User: The target is a 2'-5' RNA ligase family protein from Cyanobacteriota.

Target sequence: MRLLAAEDLHATVAFLGACGEARALAAWRALAEQRHPPIEATAAGWRAMGSPERPSAYALVPGMGRGTLERLIGRWREPALEAAGLPRDRRPPLAHITLTRPPRRRAAALKPAMDRWLRTAPVPDHPVRFEELALYTWAEERSRRLFRIVERRPFSAVGSA

Starting minibinder: QYRYFTEEELENFDFENLPDPASLSKGEYNRFLALLAASMMYESESEEVSEDEDEFLLAIFEEDGFYYDQ

Predicted starting complex, target first:
Amino acid sequence: MRLLAAEDLHATVAFLGACGEARALAAWRALAEQRHPPIEATAAGWRAMGSPERPSAYALVPGMGRGTLERLIGRWREPALEAAGLPRDRRPPLAHITLTRPPRRRAAALKPAMDRWLRTAPVPDHPVRFEELALYTWAEERSRRLFRIVERRPFSAVGSA
Amino acid sequence: QYRYFTEEELENFDFENLPDPASLSKGEYNRFLALLAASMMYESESEEVSEDEDEFLLAIFEEDGFYYDQ
């Protein structure tokens, strides 16, 4: 069974928010000429993201690959935000591999069970190989509300045209 | 339907009865993590009520780990 069959492991480069598709595509196009070899990363722990009382996401903390991920975020985030006409993000790059997001109205109620469970839950021991960039949206058909890739492209392999 | 889980499995997931990870084989644990993640995302999708609130992000990912589109 693949861990990500119904969910993707992704590492956020830039959060664009509810900016509209035109601005999101501008951010995407700003990175069109960027090249990077694939990044292998491992998980070293779990992290609840956001408010301690109402987590916005559950993520893996990278072990191997963390520095490379943070350098990539540091290089790509600001040009993307600038191209989208969005405020800069002044926080230091923080690499995290998002597993899932709890429903907003249940985040506080789920926290005790998740905290208990994550105290002993093993991290996945398979490396994640990041090899594509994507523009994601929660642009949903209301009957399914699917999380969707708007655009995607592979990293350029070292030495490829 | 979701690619690897039925709507019934996602709707019936019980967040109050999470299994002890030590009771699961490695394969069972990986499937459980995927089911846990998918069940949260299934419920989160039901919260969206307005298209002009759609959020966007740029992210990097593993090609084979990326299936939410039908």
């Amino acid at each position: 069974m693949r861990l990500l069959a119904a969910e993707d492991l992704h590492a956020t480069v830039a959060f664009l928010g509810a900016c509209g598709e035109a601005r999101a595509l501008a951010a995407w196009r700003a990175l069109a000429e960027q090249r990077h070899p694939p990044i292998e990363a491992t998980a070293a722990g779990w992290r609840a993201m956001g408010s301690p009382e109402r987590p916005s996401a559950y993520a893996l903390v990278p072990g191997m690959g963390r520095g490379t991920l943070e350098r990539l975020i540091g290089r790509w985030r600001e040009p993307a935000l600038e191209a989208a006409g969005l405020p800069r993000d002044r926080r230091p790059p923080l690499a995290h591999i998002t597993l899932t997001r709890p429903p907003r109205r249940r985040a506080a109620a789920l926290k005790p069970a998740m905290d208990r469970w994550l105290r002993t839950a093993p991290v996945p021991d398979h490396p994640v190989r990041f090899e594509e960039l994507a523009l994601y949206t929660w642009a949903e058909e209301r009957s399914r509300r699917l999380f969707r890739i708007v655009e995607r492209r592979p990293f350029s392999a070292v030495g490829s045209a | 339907q979701y690619r690897y889980f039925t709507e019934e499995e996602l709707e019936n997931f019980d967040f109050e009865n999470l299994p002890d990870p030590a009771s699961l084989s490695k394969g069972e644990y990986n499937r459980f993590l995927a089911l846990l993640a998918a069940s949260m995302m299934y419920e989160s999708e039901s919260e969206e009520v307005s298209e002009d609130e759609d959020e966007f992000l740029l992210a990097i990912f593993e090609e084979d780990g990326f299936y939410y589109d039908q």

All structures and binding effects here are predicted; none are measured.

Might the S46E, D54E variant be expected to bind more poorly?

Expert: No; it is predicted to bind better and becomes the running best. Binder loop residue Asp54 lies against target Ala139, whereas the longer Glu54 hydrogen-bonds to target Thr137 and pairs with Arg148. Binder position 46, previously free, now grazes target Arg105. Either substitution could be responsible.

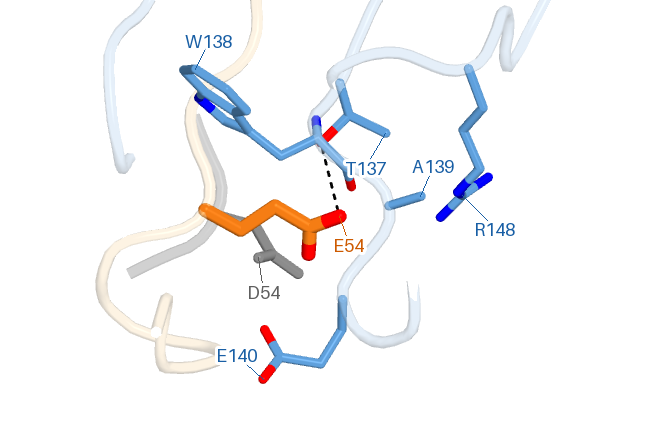
D54E near target Thr137 and Arg148, with the old side chain gray, the new orange and target residues blue. In every panel, a dashed line is a polar contact in that particular model; a bond that most other predictions lack is treated as absent in the text.

User: If the binder carried Q1D and L18R, would binding get stronger?

Expert: No, it is predicted to weaken greatly. In the running best, Gln1's backbone hydrogen-bonds to target Arg144 and Leu18 rests on target Trp117. Losing that hydrophobic contact may matter, but the variant cannot be placed reliably, so its contacts are unknown.

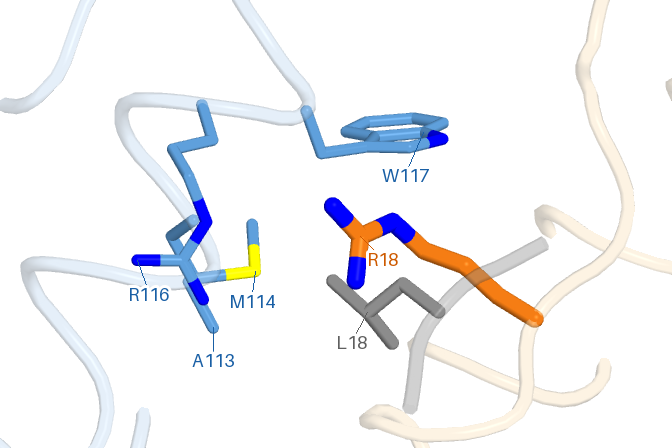
L18R near target Ala113 and Trp117.

User: How would E62S change the interaction?

Expert: Little change is predicted, so it is not kept. Binder Glu62 leans on target Val128 and Arg129, while serine hydrogen-bonds to Arg129's backbone, apparently an even trade.

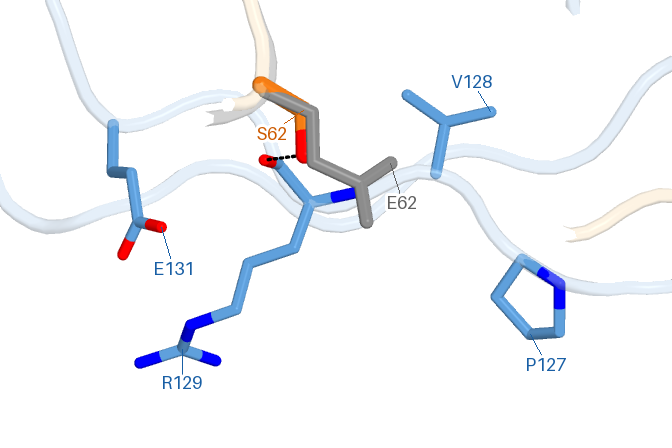
E62S near target Val128 and Arg129.

User: For the P21I, E45T variant, which way does binding move?

Expert: Downward: predicted binding deteriorates. Binder Ile21 adds target Trp117 and Ala121 to proline's contact with Pro122, and position 45 leaves target Arg144 to hydrogen-bond with Arg142. Losing proline's stiffness in the loop might outweigh these gains, but neither substitution is isolated.

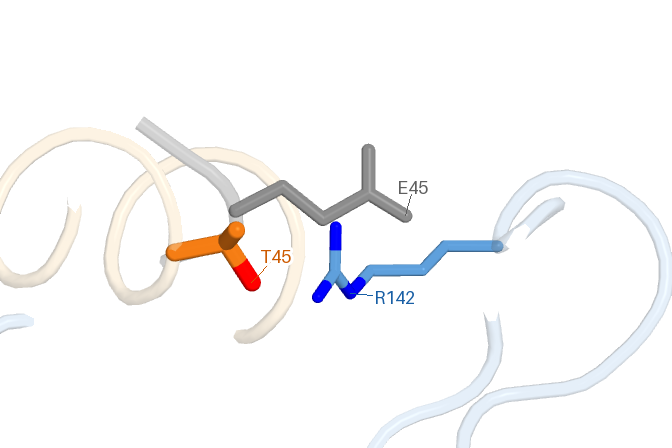
E45T near target Arg142, with the old binder overlaid on the new pose.

User: Might the D52I, Q70H variant bind more poorly?

Expert: No; similar binding is expected, and the running best stands. Binder loop position 52 trades a faint contact with target Ala18 for packing against Glu140, while the binder's last residue stays unengaged.

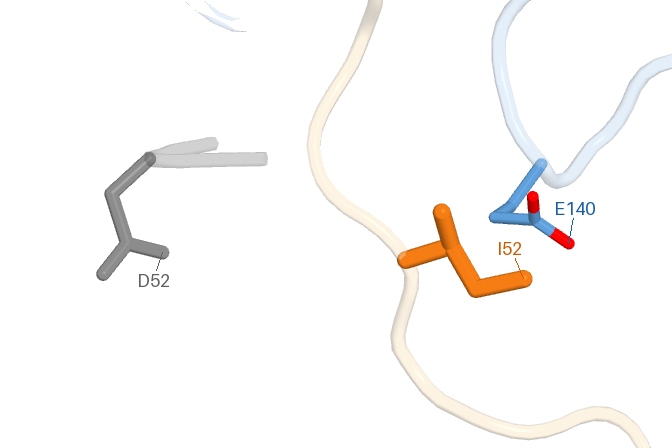
D52I near target Glu140, with the old binder overlaid on the new pose.

User: With P21M and F61Y, would binding get stronger?

Expert: No, it is predicted to weaken instead. Binder Tyr61 keeps phenylalanine's strand pairing and adds hydrogen bonds to target Glu132 and Arg152, while binder Met21 gains target Trp117. These gains don't explain the decline, though both variants lacking binder Pro21 fare worse.

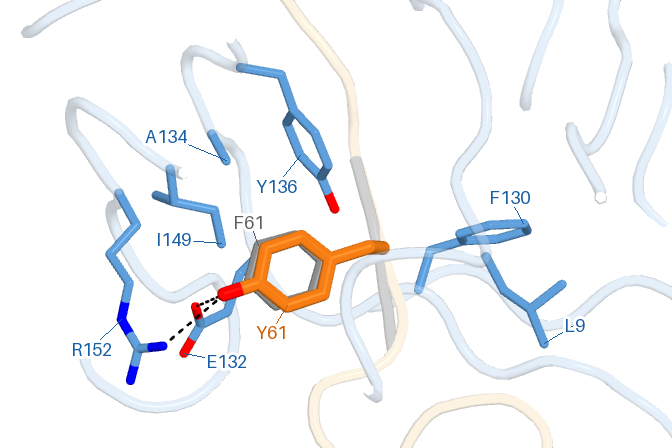
F61Y near target Glu132, Tyr136 and Arg152.

User: How would E45A change the interaction?

Expert: It is predicted to strengthen it, and Ala45 joins the running best. This position in the binder's second helix shifts from target Arg144 to Leu146, and its neighbor Ser44 gains hydrogen bonds to the backbone of target Arg101 and Pro102. Small, helix-favoring alanine may let the helix settle better.

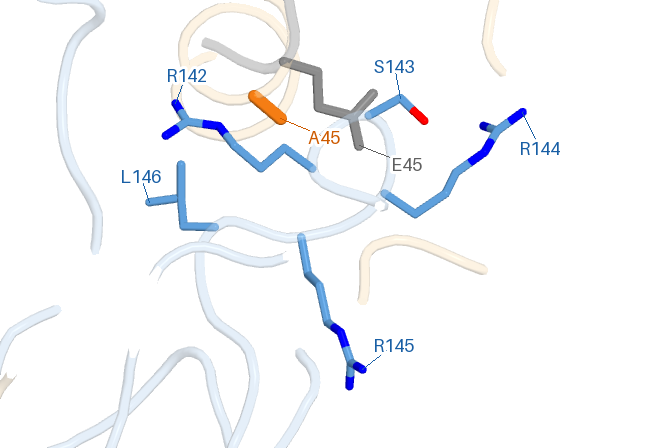
E45A near target Arg144 and Leu146.

User: For the Y4F, D69W variant, which way does binding move?

Expert: Neither way in the predictions, so neither is kept. Binder Phe4 retains tyrosine's contact with target Arg2 and adds Leu3. Binder position 69 merely brushes the target, at Met1 before and Leu4 after.

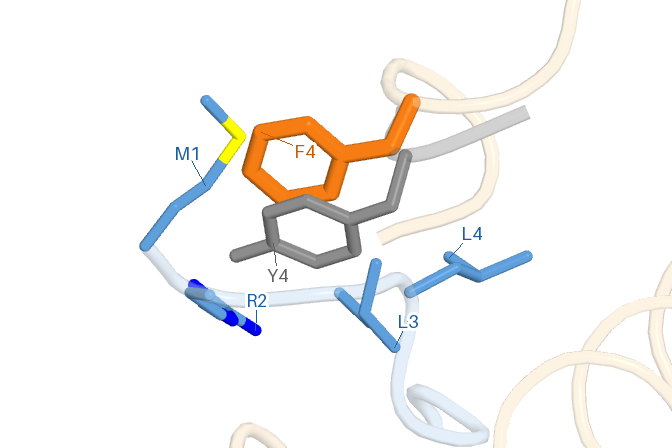
Y4F near target Arg2 and Leu3.

User: Might the E54I, E62S variant bind more poorly?

Expert: No; predicted binding is similar, leaving the running best unchanged. Binder Ile54 gives up glutamate's bonds to target Thr137 and Arg148 to lie against Trp138, so that salt bridge seems dispensable. Binder Ser62 keeps only the hydrogen bond to target Arg129.

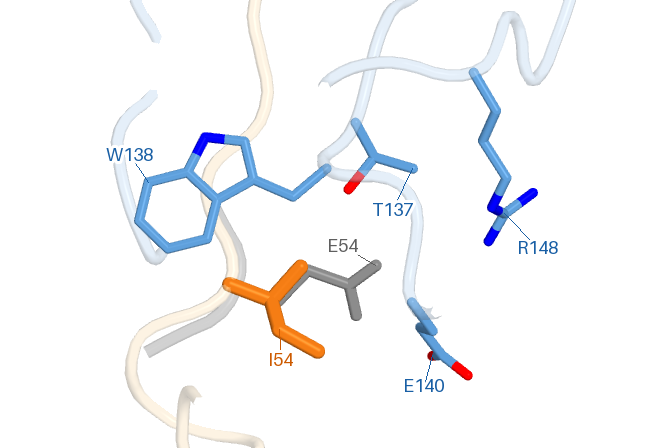
E54I near target Thr137, Trp138 and Arg148.

User: If the binder carried L57Y, would binding get stronger?

Expert: No, it is expected to stay about the same, and Leu57 remains. Both residues pair the binder's strand with target Tyr136 and touch target Phe15; tyrosine exchanges target Thr12 for Arg101.

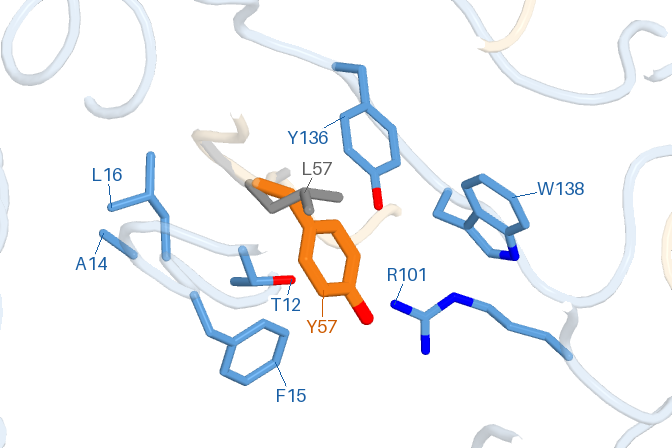
L57Y near target Phe15, Arg101 and Tyr136.

User: How would M41W with D64Y change the interaction?

Expert: The pair is predicted to weaken it. Binder Met41 sits against target Asp8, Thr100 and Leu146. Tryptophan loses Asp8 but adds target Arg101, Phe147 and a hydrogen bond to Leu99's backbone. Binder position 64, previously free, skims target Arg2 and Ala6. The rigid ring may fit less well than flexible methionine, though either substitution could be responsible.

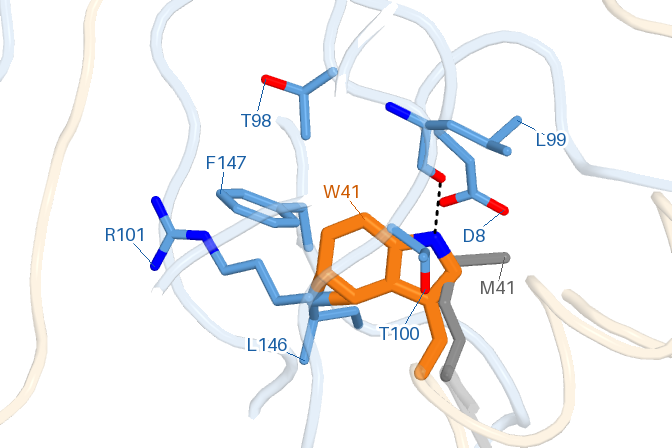
M41W near target Leu99, Thr100 and Phe147.

User: For the E46K, E54I variant, which way does binding move?

Expert: Upward: predicted binding improves, and both enter the running best. Binder position 46 has no lasting contact before or after, and Ile54 swaps glutamate's polar bonds for glancing contacts around target Ala18 and Trp138. Binder Ala45 gains a backbone hydrogen bond to target Arg142. E54I made little difference alongside E62S, which hints at a role for Lys46, but the contacts offer little explanation.

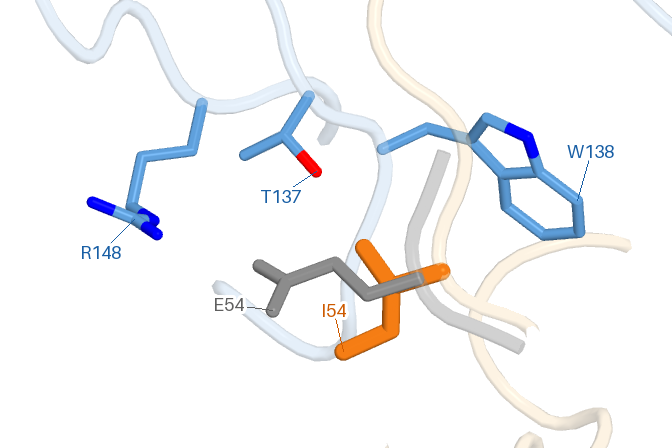
E54I near target Thr137, Trp138 and Arg148.

User: Might the Y29I, A59V variant bind more poorly?

Expert: Yes, poorer binding is expected. Binder Tyr29 covers target Trp117, Ala121 and Pro122 and hydrogen-bonds to Pro122's backbone; isoleucine only touches Pro122. Binder Val59 keeps alanine's strand pairing and adds packing against target Ala134. The lost aromatic contacts or crowding at the strand could account for it.

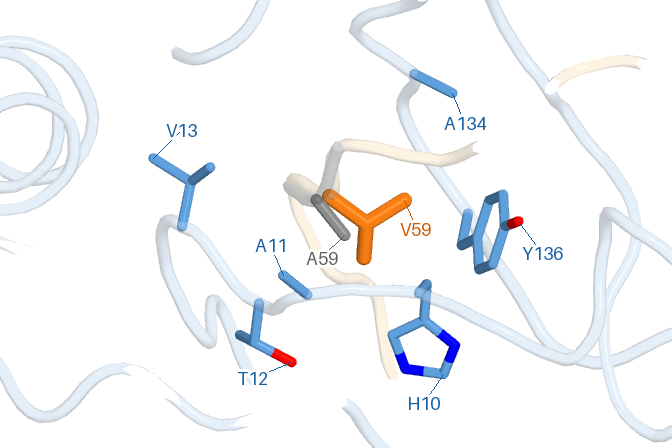
A59V near target His10, Ala134 and Tyr136.

User: If the current running best carried L57Y, would binding get stronger?

Expert: No, predicted binding again stays about the same. Tyrosine keeps the strand pairing and reaches target Arg101, but gives up target Thr12 and Phe147, so leucine stays.

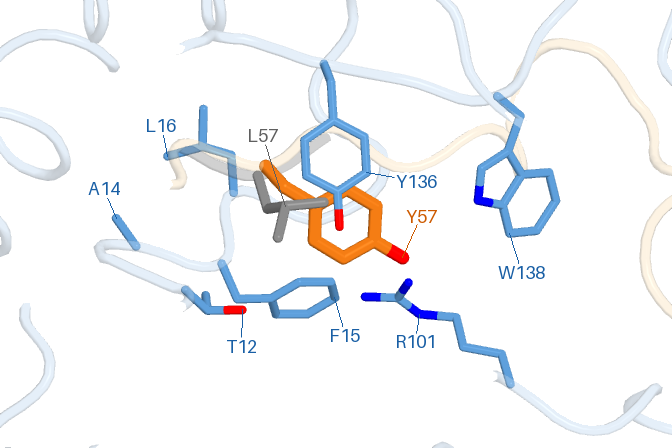
L57Y near target Thr12, Arg101 and Tyr136.

User: How would S44A change the interaction?

Expert: Probably not much, by the predictions, and serine stays. Binder Ser44 hydrogen-bonds to the backbone of target Arg101 and Pro102, whereas alanine nestles against target Pro103 and Leu146. Nonpolar packing may offset the lost bonds.

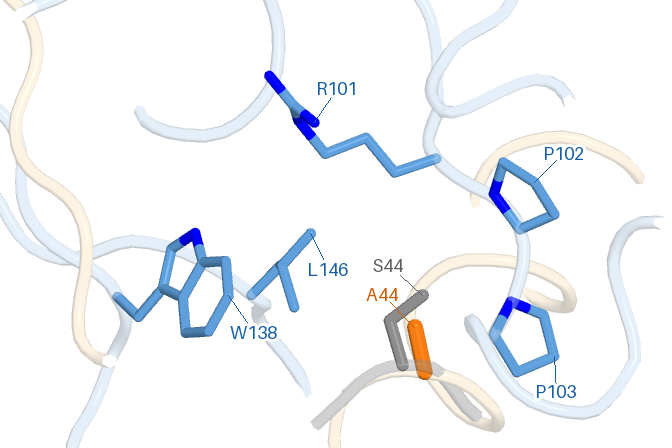
S44A near target Arg101, Pro102 and Pro103.

User: For the L10S, F15Q variant, which way does binding move?

Expert: Sharply downward in the predictions. Binder Phe15 rests on target Leu110, while glutamine instead hydrogen-bonds to target Arg106. Binder position 10, in the first helix, has no lasting target contact either way. Removing these hydrophobic side chains could harm the interface, the binder's own fold, or both.

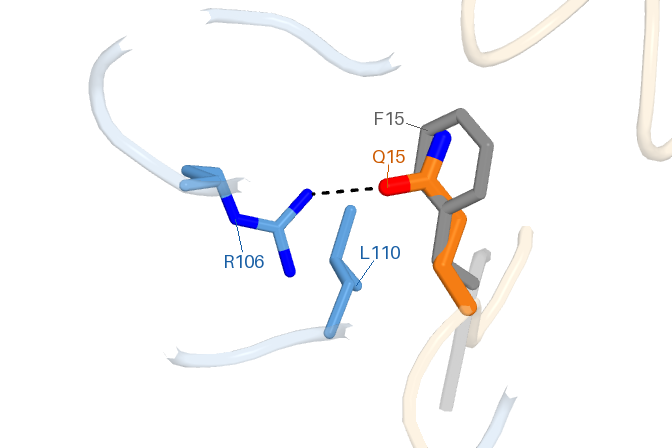
F15Q near target Arg106 and Leu110.

User: Might the S44A, D69S variant bind more poorly?

Expert: No; similar binding is expected, and neither is kept. Binder Ala44 again trades hydrogen bonds for packing, and position 69, previously free, only grazes target Arg2.

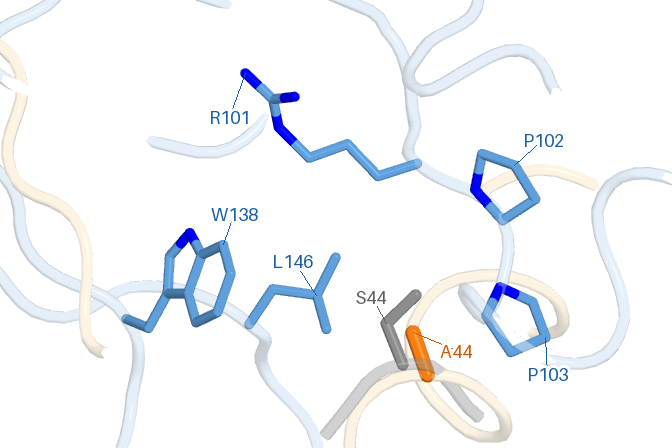
S44A near target Pro103 and Leu146.

User: With L57Y and G65E, would binding get stronger?

Expert: No, it is predicted to stay about the same, so the running best holds. Binder Tyr57 again exchanges target Thr12 and Phe147 for Arg101, and binder loop position 65 remains unengaged.

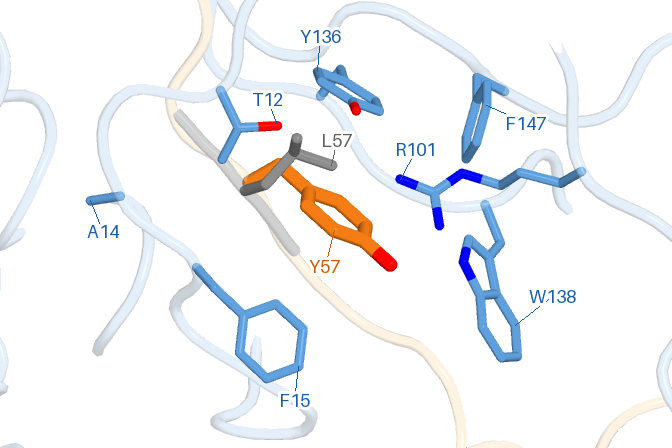
L57Y near target Thr12, Arg101 and Phe147.

User: Which design is best overall?

Expert: The one carrying E45A, S46K and D54I relative to the start, which it far surpasses in predicted binding, with a confidently modelled interface.

Its sequence: QYRYFTEEELENFDFENLPDPASLSKGEYNRFLALLAASMMYESAKEEVSEDEIEFLLAIFEEDGFYYDQ

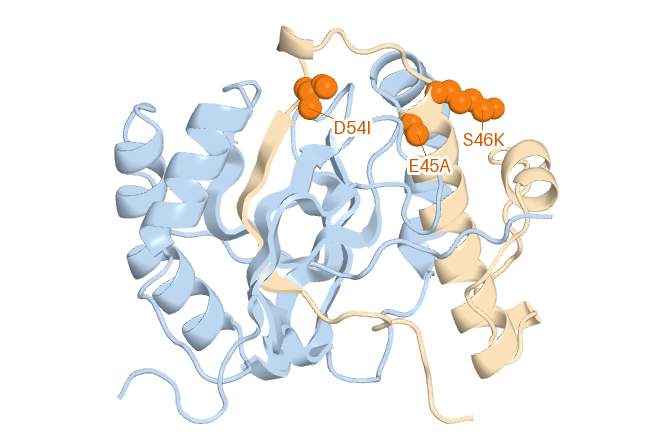
The whole complex, with the target pale blue, the binder pale orange and side chains that differ from the start as orange spheres.

User: What does this target want from a binder?

Expert: The predictions favor a strand at binder positions 55 to 61 that pairs with the target's backbone on both sides and presents hydrophobic Phe56, Leu58, Ile60 and Phe61. Position 57 accepts leucine or tyrosine.

They also favor nonpolar and aromatic side chains around target Trp117, supplied by binder Leu18, Pro21, Tyr29, Phe32, Leu33 and Leu36, with binder Phe15 on target Leu110. Further along the helix, binder Met40 and Met41 meet target Thr100 and Arg101, position 44 takes serine or alanine, and alanine beats glutamate at 45. Acidic binder Glu43 and Glu47 face the target's Arg104 to Arg106. Many of these roles rest on modelled contacts alone.

The predictions argue against polar replacements for binder Phe15 or Leu18, losing Pro21 or Tyr29, and enlarging positions 41, 59 or 61, although each warning comes from paired substitutions. Extra contacts or hydrogen bonds do not by themselves mean better predicted binding.